The target is a barstar (barnase inhibitor) domain-containing protein from Rheinheimera.

Target sequence: MTDQHNNGSVLLQYIAAPSDAICLAKDGMLIKQTILASLQRHFSFPDYFGENLDAAYDLLLDIVDTLTEPTVWRFCTGSQVTTDYDALANWQQLMQDVMQYAQSKGIKLQVELFIEP

Starting nanobody binder, numbered sequentially: DVQLQESGGGSVQAGGSLTLSCTASGLAGLLDTLGWYRQAPGKERELIATINFFLRTTYKDSVQGRFIITRDNTGDNTKSTVTLQMNRLKPEDTAVYYCNTRNPRTGEETWGQGTRVTVSS

Modelled complex:
């Protein structure tokens, strides 16, 4: 059964990603740089963005503060990617921290990760 | 604070099958590689199968084609269930089987208490 009462955990989906999912990989690589670039591009981080996860966290909190209704952010790994597992784990922790912040403000935010074969 | 609970061990005649199960909870994330090791009396513990986050598997040569590891990450990303289907069992497969996790960030490993498999001639 799919858990619809997310407690700050990223929901994993082993199915085809929606076309509008935020892809964490580029050029067959899922690494820190591609993750940060994807976040910056999708969420329109300012040009002074320091390209680190602490900076991304602060900016994502600002976005969460603007949310007025239940929201789902959907990401995907990309297909047949070479993966830096530390980078992906750090992205996961970032999402969990952002969801925890949203929960503390009474904002329903769910993050989904689509794992492509 | 990862918790591992194995089940499914027992006694079976050669040629038989058993299914081992391991429920992992409290994972730092779903990126941990999960696996099965075994230790026969008087021998060193050996890796027999792994399954990663992308459900890609590895097998020790001696179990390839007979053992099947699967992983279910459905739902909460801090929990996972790993199954080892063991077919065409041989007396040489007699061992204590351990479920294992490895944290990709720290390299820290967590071990279950083991479940005994005995295969008689």
């Amino acid at each position: 059964m799919t858990d619809q009462h997310n407690n700050g955990s990223v929901l994993l989906q082993y199915i085809a990603a929606p076309s509008d999912a935020i892809c964490l990989a580029k050029d067959g690589m899922l690494i820190k740089q591609t993750i940060l670039a994807s976040l910056q591009r999708h969420f329109s981080f300012p040009d002074y963005f320091g390209e680190n996860l602490d900076a991304a966290y602060d900016l994502l909190l600002d976005i969460v503060d603007t949310l007025t209704e239940p929201t789902v952010w959907r990401f995907c790994t990309g297909s047949q990617v070479t993966t830096d597992y530390d980078a992906l784990a750090n992205w996961q922790q970032l999402m969990q921290d952002v969801m925890q912040y949203a929960q503390s403000k009474g904002i329903k935010l769910q993050v989904e990760l689509f794992i492509e074969p | 604070d990862v918790q591992l609970q194995e089940s499914g061990g027992g006694s079976v005649q050669a040629g038989g099958s058993l299914t081992l199960s391991c429920t992992a909870s409290g994972l730092a994330g779903l990126l941990d590689t999960l696996g099965w090791y075994r230790q026969a009396p008087g021998k060193e513990r050996e890796l027999i199968a792994t399954i990663n986050f992308f459900l890609r598997t590895t097998y020790k040569d001696s179990v390839q084609g007979r053992f099947i590891i699967t992983r279910d990450n459905t739902g909460d990303n801090t929990k996972s269930t790993v199954t080892l289907q063991m077919n065409r069992l041989k007396p040489e497969d007699t061992a204590v089987y351990y479920c294992n996790t490895r944290n990709p960030r720290t390299g820290e490993e967590t071990w279950g208490q083991g479940t005994r498999v005995t295969v008689s001639s």

All structures and binding outcomes here are computed predictions rather than measurements.

## F54Y and R105K

Binder Phe54, in CDR2, rests against target Thr77, Val81, Thr83, Tyr85 and Ile115, while Arg105, in CDR3, grazes target Asp86 and Ala89. Predicted binding after F54Y and R105K is worse than that of the starting design, which remains the reference. No reliable pose emerges. The added hydroxyl may be hard to bury, but either substitution could be responsible.

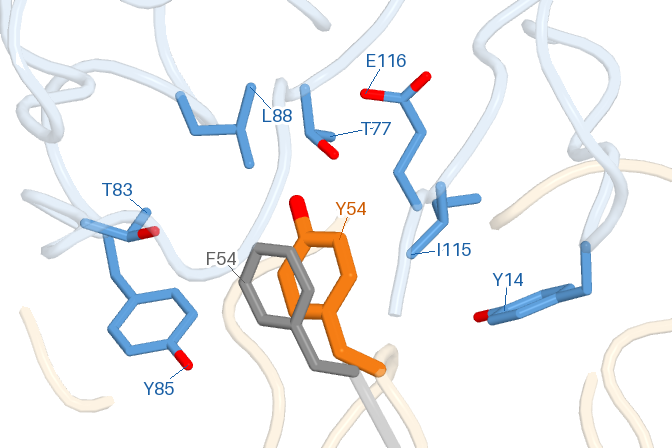
F54Y overlaid on the reference pose near target Thr77 and Tyr85, with the old side chain gray, the new orange and target residues blue. Throughout, dashed lines are the polar contacts of just the one model drawn; the text counts only contacts that most of the models share.

## A28F and G29V

In the binder's CDR1, Ala28 makes no lasting contact and Gly29 brushes target Gln92. Following A28F and G29V, the binder is predicted to bind more tightly, and it becomes the reference. Phe28 lies against target Ala89 and Gln92, while Val29 has no steady partner. Covering this helix surface with a ring plausibly supplies the gain, although valine could contribute through loop shape.

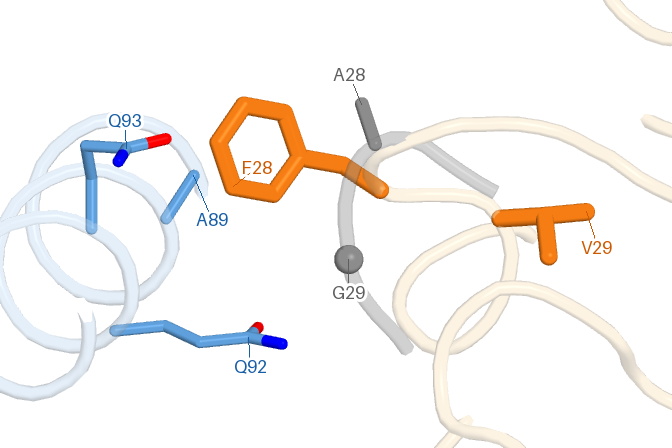
A28F and G29V beside target Ala89, Gln92 and Gln93.

## F28S and R105Y

This pair replaces the binder's new ring on the helix and Arg105, which now forms a salt bridge with target Asp86. The variant is expected to show weaker binding than the reference. Ser28 loses hold of the helix, and Tyr105 touches Asp86 without pairing charges; both losses may matter. Binder Asn77 shifts a hydrogen bond from target Ser9 to the Val10 backbone.

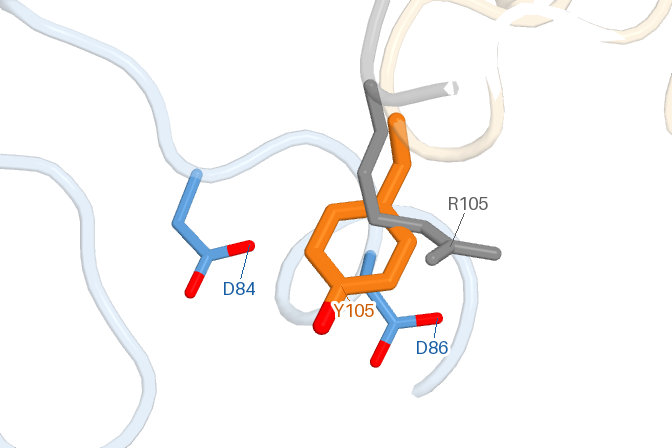
R105Y beside target Asp84 and Asp86.

## L30M and F53W

Binder Leu30 contacts target Leu12, while binder Phe53 meets target Leu88 and Ile115 and makes a backbone hydrogen bond to Tyr14. L30M with F53W is expected to weaken the complex greatly. The variant cannot be placed with confidence, perhaps because tryptophan crowds this hydrophobic patch, though methionine may share the blame.

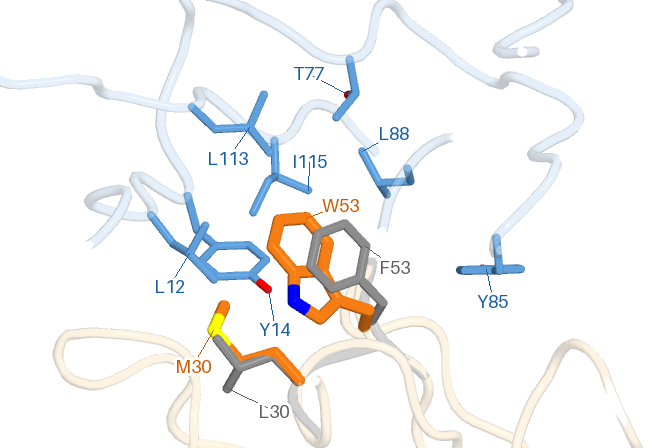
F53W and L30M overlaid on the reference pose near target Leu12, Leu88 and Ile115.

## F54P and R105Y

Binder Phe54 contacts target Thr77, Val81, Thr83 and Ile115, and binder Arg105 pairs with target Asp86. Modelled binding after F54P and R105Y is far worse than that of the reference. No dependable pose is found. Since the earlier Tyr105 variant retains one, suspicion falls on proline, which removes the aromatic ring and constrains the backbone.

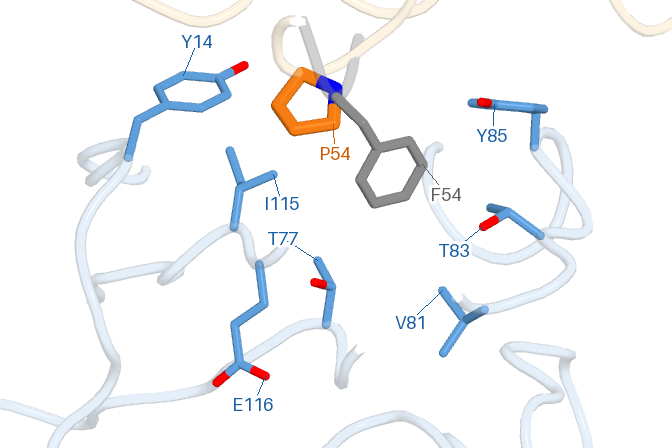
F54P overlaid on the reference pose near target Thr77, Val81 and Ile115.

## V29P

Binder Val29 has no persistent target contact. Following V29P, the binder is predicted to bind much less tightly. Pro29 skims target Ala89 and Gln92, and CDR2 contacts shift: binder Asn52 hydrogen-bonds to target Tyr85, Phe53 reaches target Leu113, and Phe54 trades target Val81 for Leu88. These contacts do not explain the loss; proline may strain CDR1.

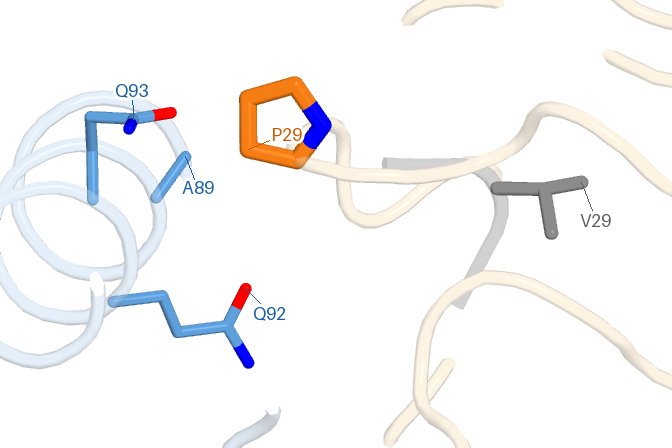
V29P near target Ala89 and Gln92, with the reference binder overlaid on the new pose.

## L27E and F53E

Binder Leu27 lacks a steady partner, whereas Phe53 sits against target Leu88 and Ile115. The L27E and F53E variant is expected to show far weaker binding than the reference. Its placement is uncertain. Burying a carboxylate among nonpolar side chains is a likely cost, although Glu27 may also contribute.

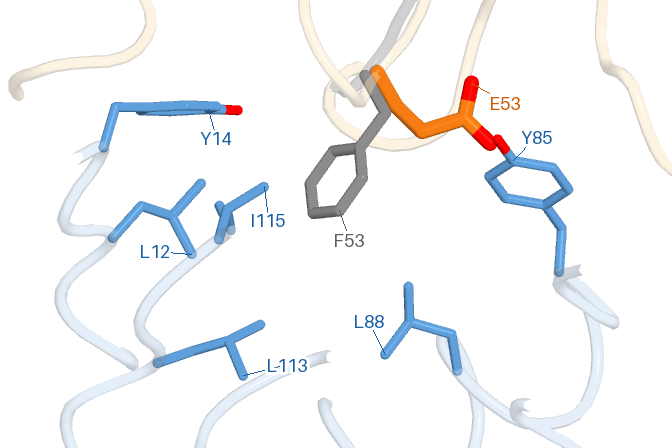
F53E overlaid on the reference pose near target Leu88 and Ile115.

## F53W and F54Y

Both substitutions enlarge binder rings that contact target Ile115 and its surroundings. Together they are expected to weaken the complex severely. No convincing pose results, as with each earlier variant containing either substitution, which suggests limited room for larger, more polar rings.

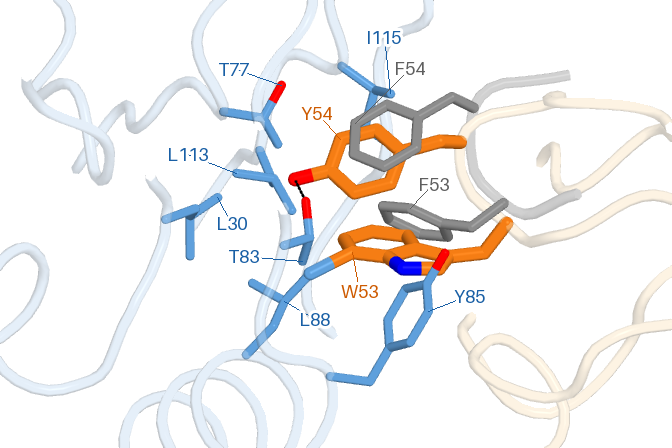
F53W and F54Y with target Tyr85, Leu88 and Ile115.

## F28D and R105S

Binder Phe28 covers target Ala89 and Gln92, and binder Arg105 makes the salt bridge to target Asp86. Computed binding after F28D and R105S is worse than that of the reference. Asp28 only grazes the ring's former partners, and Ser105 brushes target Tyr85 and Asp86. Binder Asn77 gains contact with target Gln92, while Phe54 leaves target Val81. Reduced helix coverage or the missing charge pair could explain the decline.

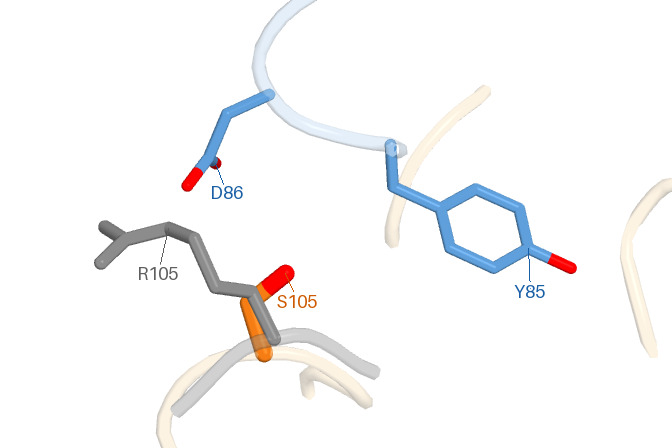
R105S beside target Tyr85 and Asp86.

## L30D and R105S

Here the same replacement of Arg105 accompanies L30D, at the binder position touching target Leu12. Following both, the binder is predicted to bind more tightly, and it becomes the reference. Asp30 keeps the Leu12 contact and hydrogen-bonds to target Gln92. Ser105 hydrogen-bonds to target Asp86, including its backbone, and binder Phe28 extends to target Gln93. These gains apparently outweigh the lost salt bridge, though neither substitution is tested alone.

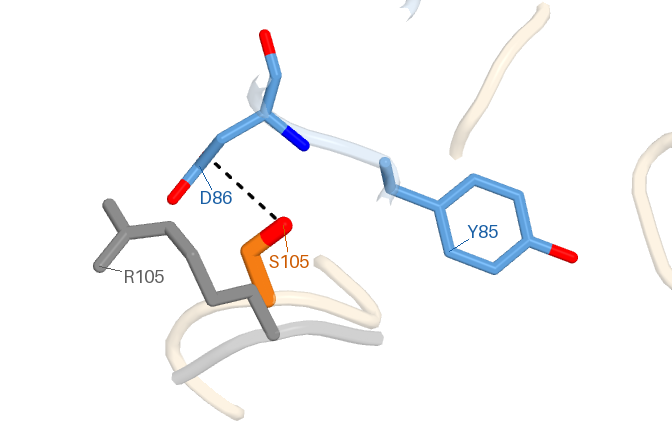
R105S with target Tyr85 and Asp86.

## L31S

Binder Leu31 nestles against Leu88 and Ala89 of the target helix. The L31S variant is expected to show much weaker binding than the reference. It has no trustworthy pose. Serine is probably too small and polar to replace this hydrophobic anchor.

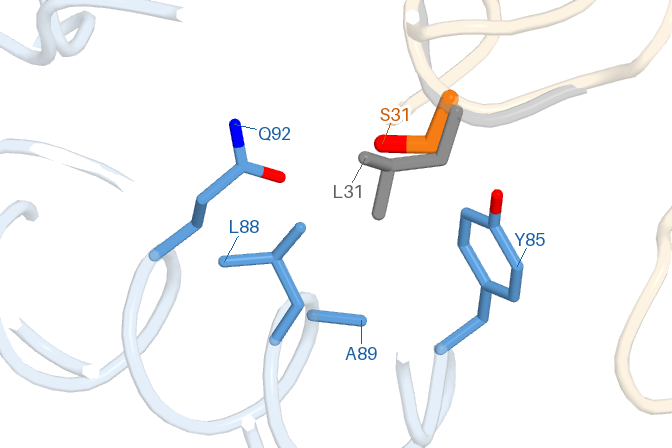
L31S overlaid on the reference pose near target Leu88 and Ala89.

## N52I and F53L

Binder Asn52 lightly touches target Tyr85, while Phe53 contacts target Tyr85, Leu88 and Ile115. N52I with F53L is expected to weaken the complex sharply. No reliable arrangement emerges. Either the branched isoleucine or the loss of the ring could unsettle CDR2.

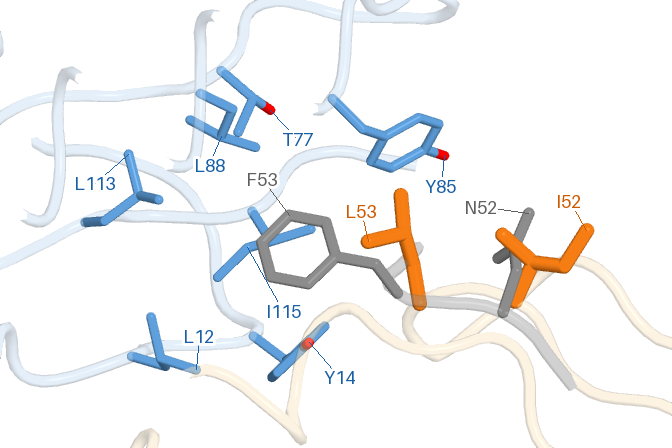
F53L and N52I overlaid on the reference pose near target Tyr85, Leu88 and Ile115.

## F53L

This variant replaces the same ring against target Tyr85, Leu88 and Ile115, keeping binder Asn52. Predicted binding after F53L is better than that of the reference, and the substitution is carried forward. Leu53 gives up Leu88 but retains the other contacts and the backbone hydrogen bond to target Tyr14. Binder Phe54 leaves target Tyr85. In the binder's framework, Gly75 gains a backbone-to-backbone hydrogen bond with target Leu12, and Asp76 bonds to target Ser9.

The smaller side chain may let the framework settle against the target. The result also implicates N52I in the preceding loss.

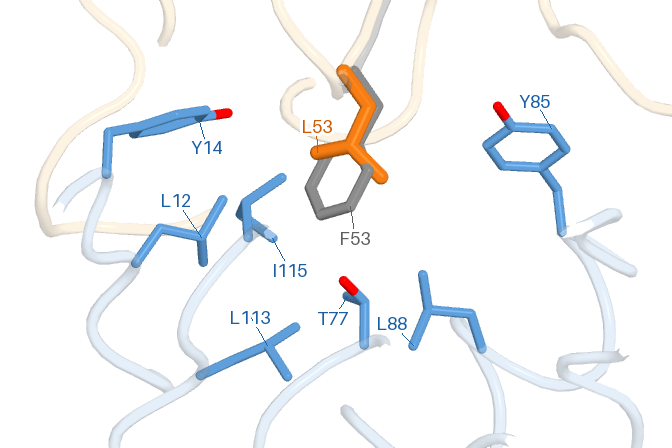
F53L among target Tyr14, Tyr85, Leu88 and Ile115.

## L31Y

Binder Leu31 now contacts target Leu88, Ala89 and Gln92. Following L31Y, the binder is predicted to bind far less tightly. Its position is unresolved. With both serine and tyrosine disfavored, the site seems to need a medium-sized nonpolar side chain.

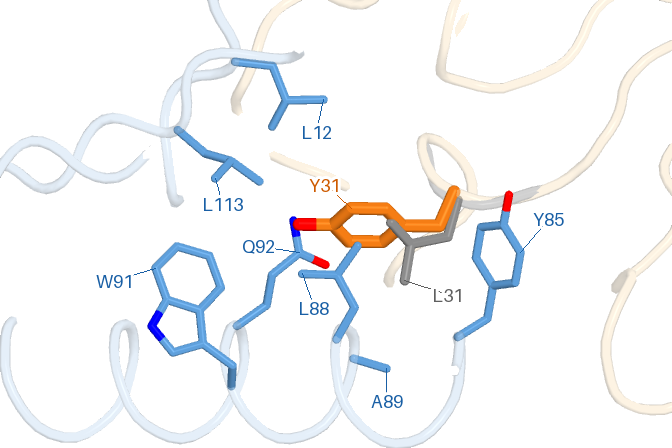
L31Y overlaid on the reference pose near target Leu88, Ala89 and Gln92.

## D30E

Binder Asp30 touches target Leu12 and hydrogen-bonds to Gln92. The D30E variant is expected to show weaker binding than the reference. Glu30 preserves both interactions, and binder Phe54 regains target Tyr85. However, binder Gly75, Asp76 and Ser105 lose their hydrogen bonds to target Leu12, Ser9 and Asp86, respectively. The extra methylene may nudge the binder out of alignment elsewhere.

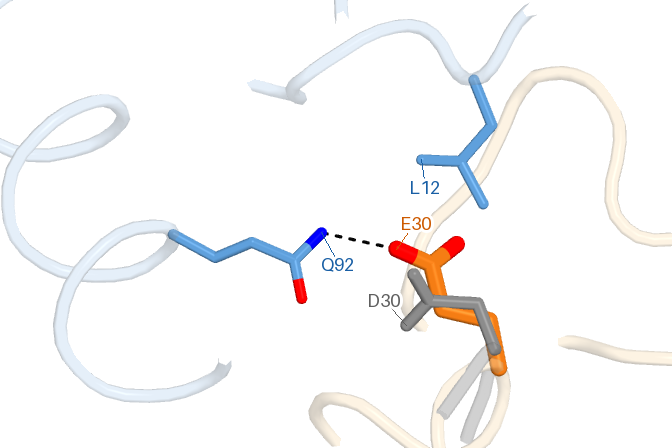
D30E beside target Leu12 and Gln92.

## L31N and F54I

Binder Leu31 lies on the target helix, and Phe54 against target Thr77, Val81 and Ile115. L31N with F54I is expected to weaken the complex greatly. No credible pose remains, plausibly because both hydrophobic contacts are disturbed, one by polarity and the other by shape.

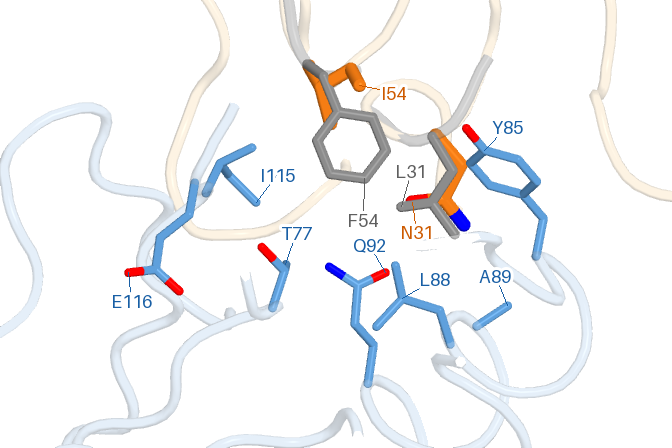
F54I and L31N overlaid on the reference pose near target Thr77, Leu88 and Ile115.

## F28H and F54Y

Binder Phe28 covers target Ala89, Gln92 and Gln93, while Phe54 meets target Thr77, Val81 and Ile115. Modelled binding after F28H and F54Y is far worse than that of the reference. The bound geometry is uncertain. More polar rings may be costlier to bury, though their effects cannot be separated.

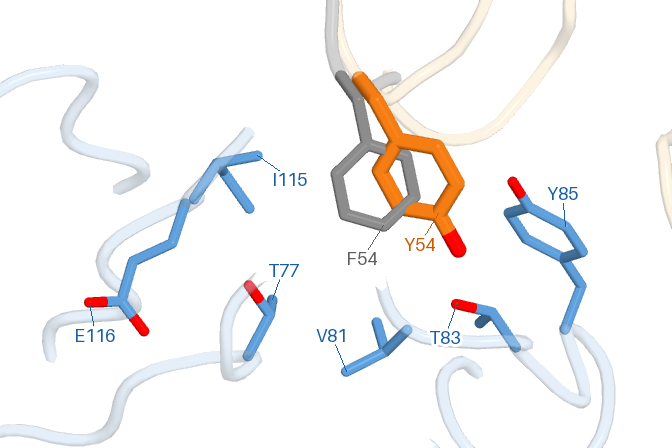
F54Y overlaid on the reference pose near target Thr77, Val81 and Ile115.

## What the predictions favor

The best design carries A28F, G29V, L30D, F53L and R105S. It is predicted to bind far better than the starting design, with a confidently modelled interface.

Final sequence: DVQLQESGGGSVQAGGSLTLSCTASGLFVDLDTLGWYRQAPGKERELIATINLFLRTTYKDSVQGRFIITRDNTGDNTKSTVTLQMNRLKPEDTAVYYCNTRNPSTGEETWGQGTRVTVSS

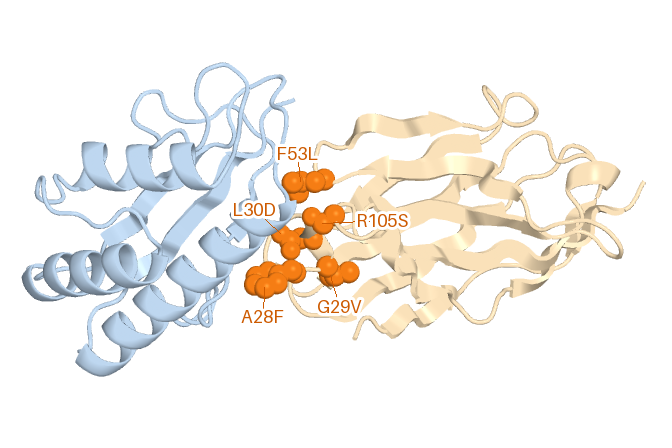
The final complex, with the target pale blue, the binder pale orange and substituted side chains as orange spheres.

The predictions favor a closely fitted hydrophobic center. Binder Phe28 and Leu31 cover the target helix around Ala89, while binder Leu53 and Phe54 meet the patch around target Ile115. Leucine is preferred to serine or tyrosine at position 31, and to phenylalanine at 53. Phenylalanine appears best at 28 and 54, although that evidence comes from paired substitutions. Binder Leu55 and Pro104, never varied, add contacts with target Tyr14 and Tyr85.

Around this center, the predictions favor short polar side chains: binder Asp30 for target Gln92, Ser105 for target Asp86, and framework Asn73, Asp76 and Asn77 for target Tyr14, Ser9 and Gln96. They argue against proline at binder position 29, glutamate at 30 and isoleucine at 52, and against added bulk, charge or polarity in the hydrophobic center.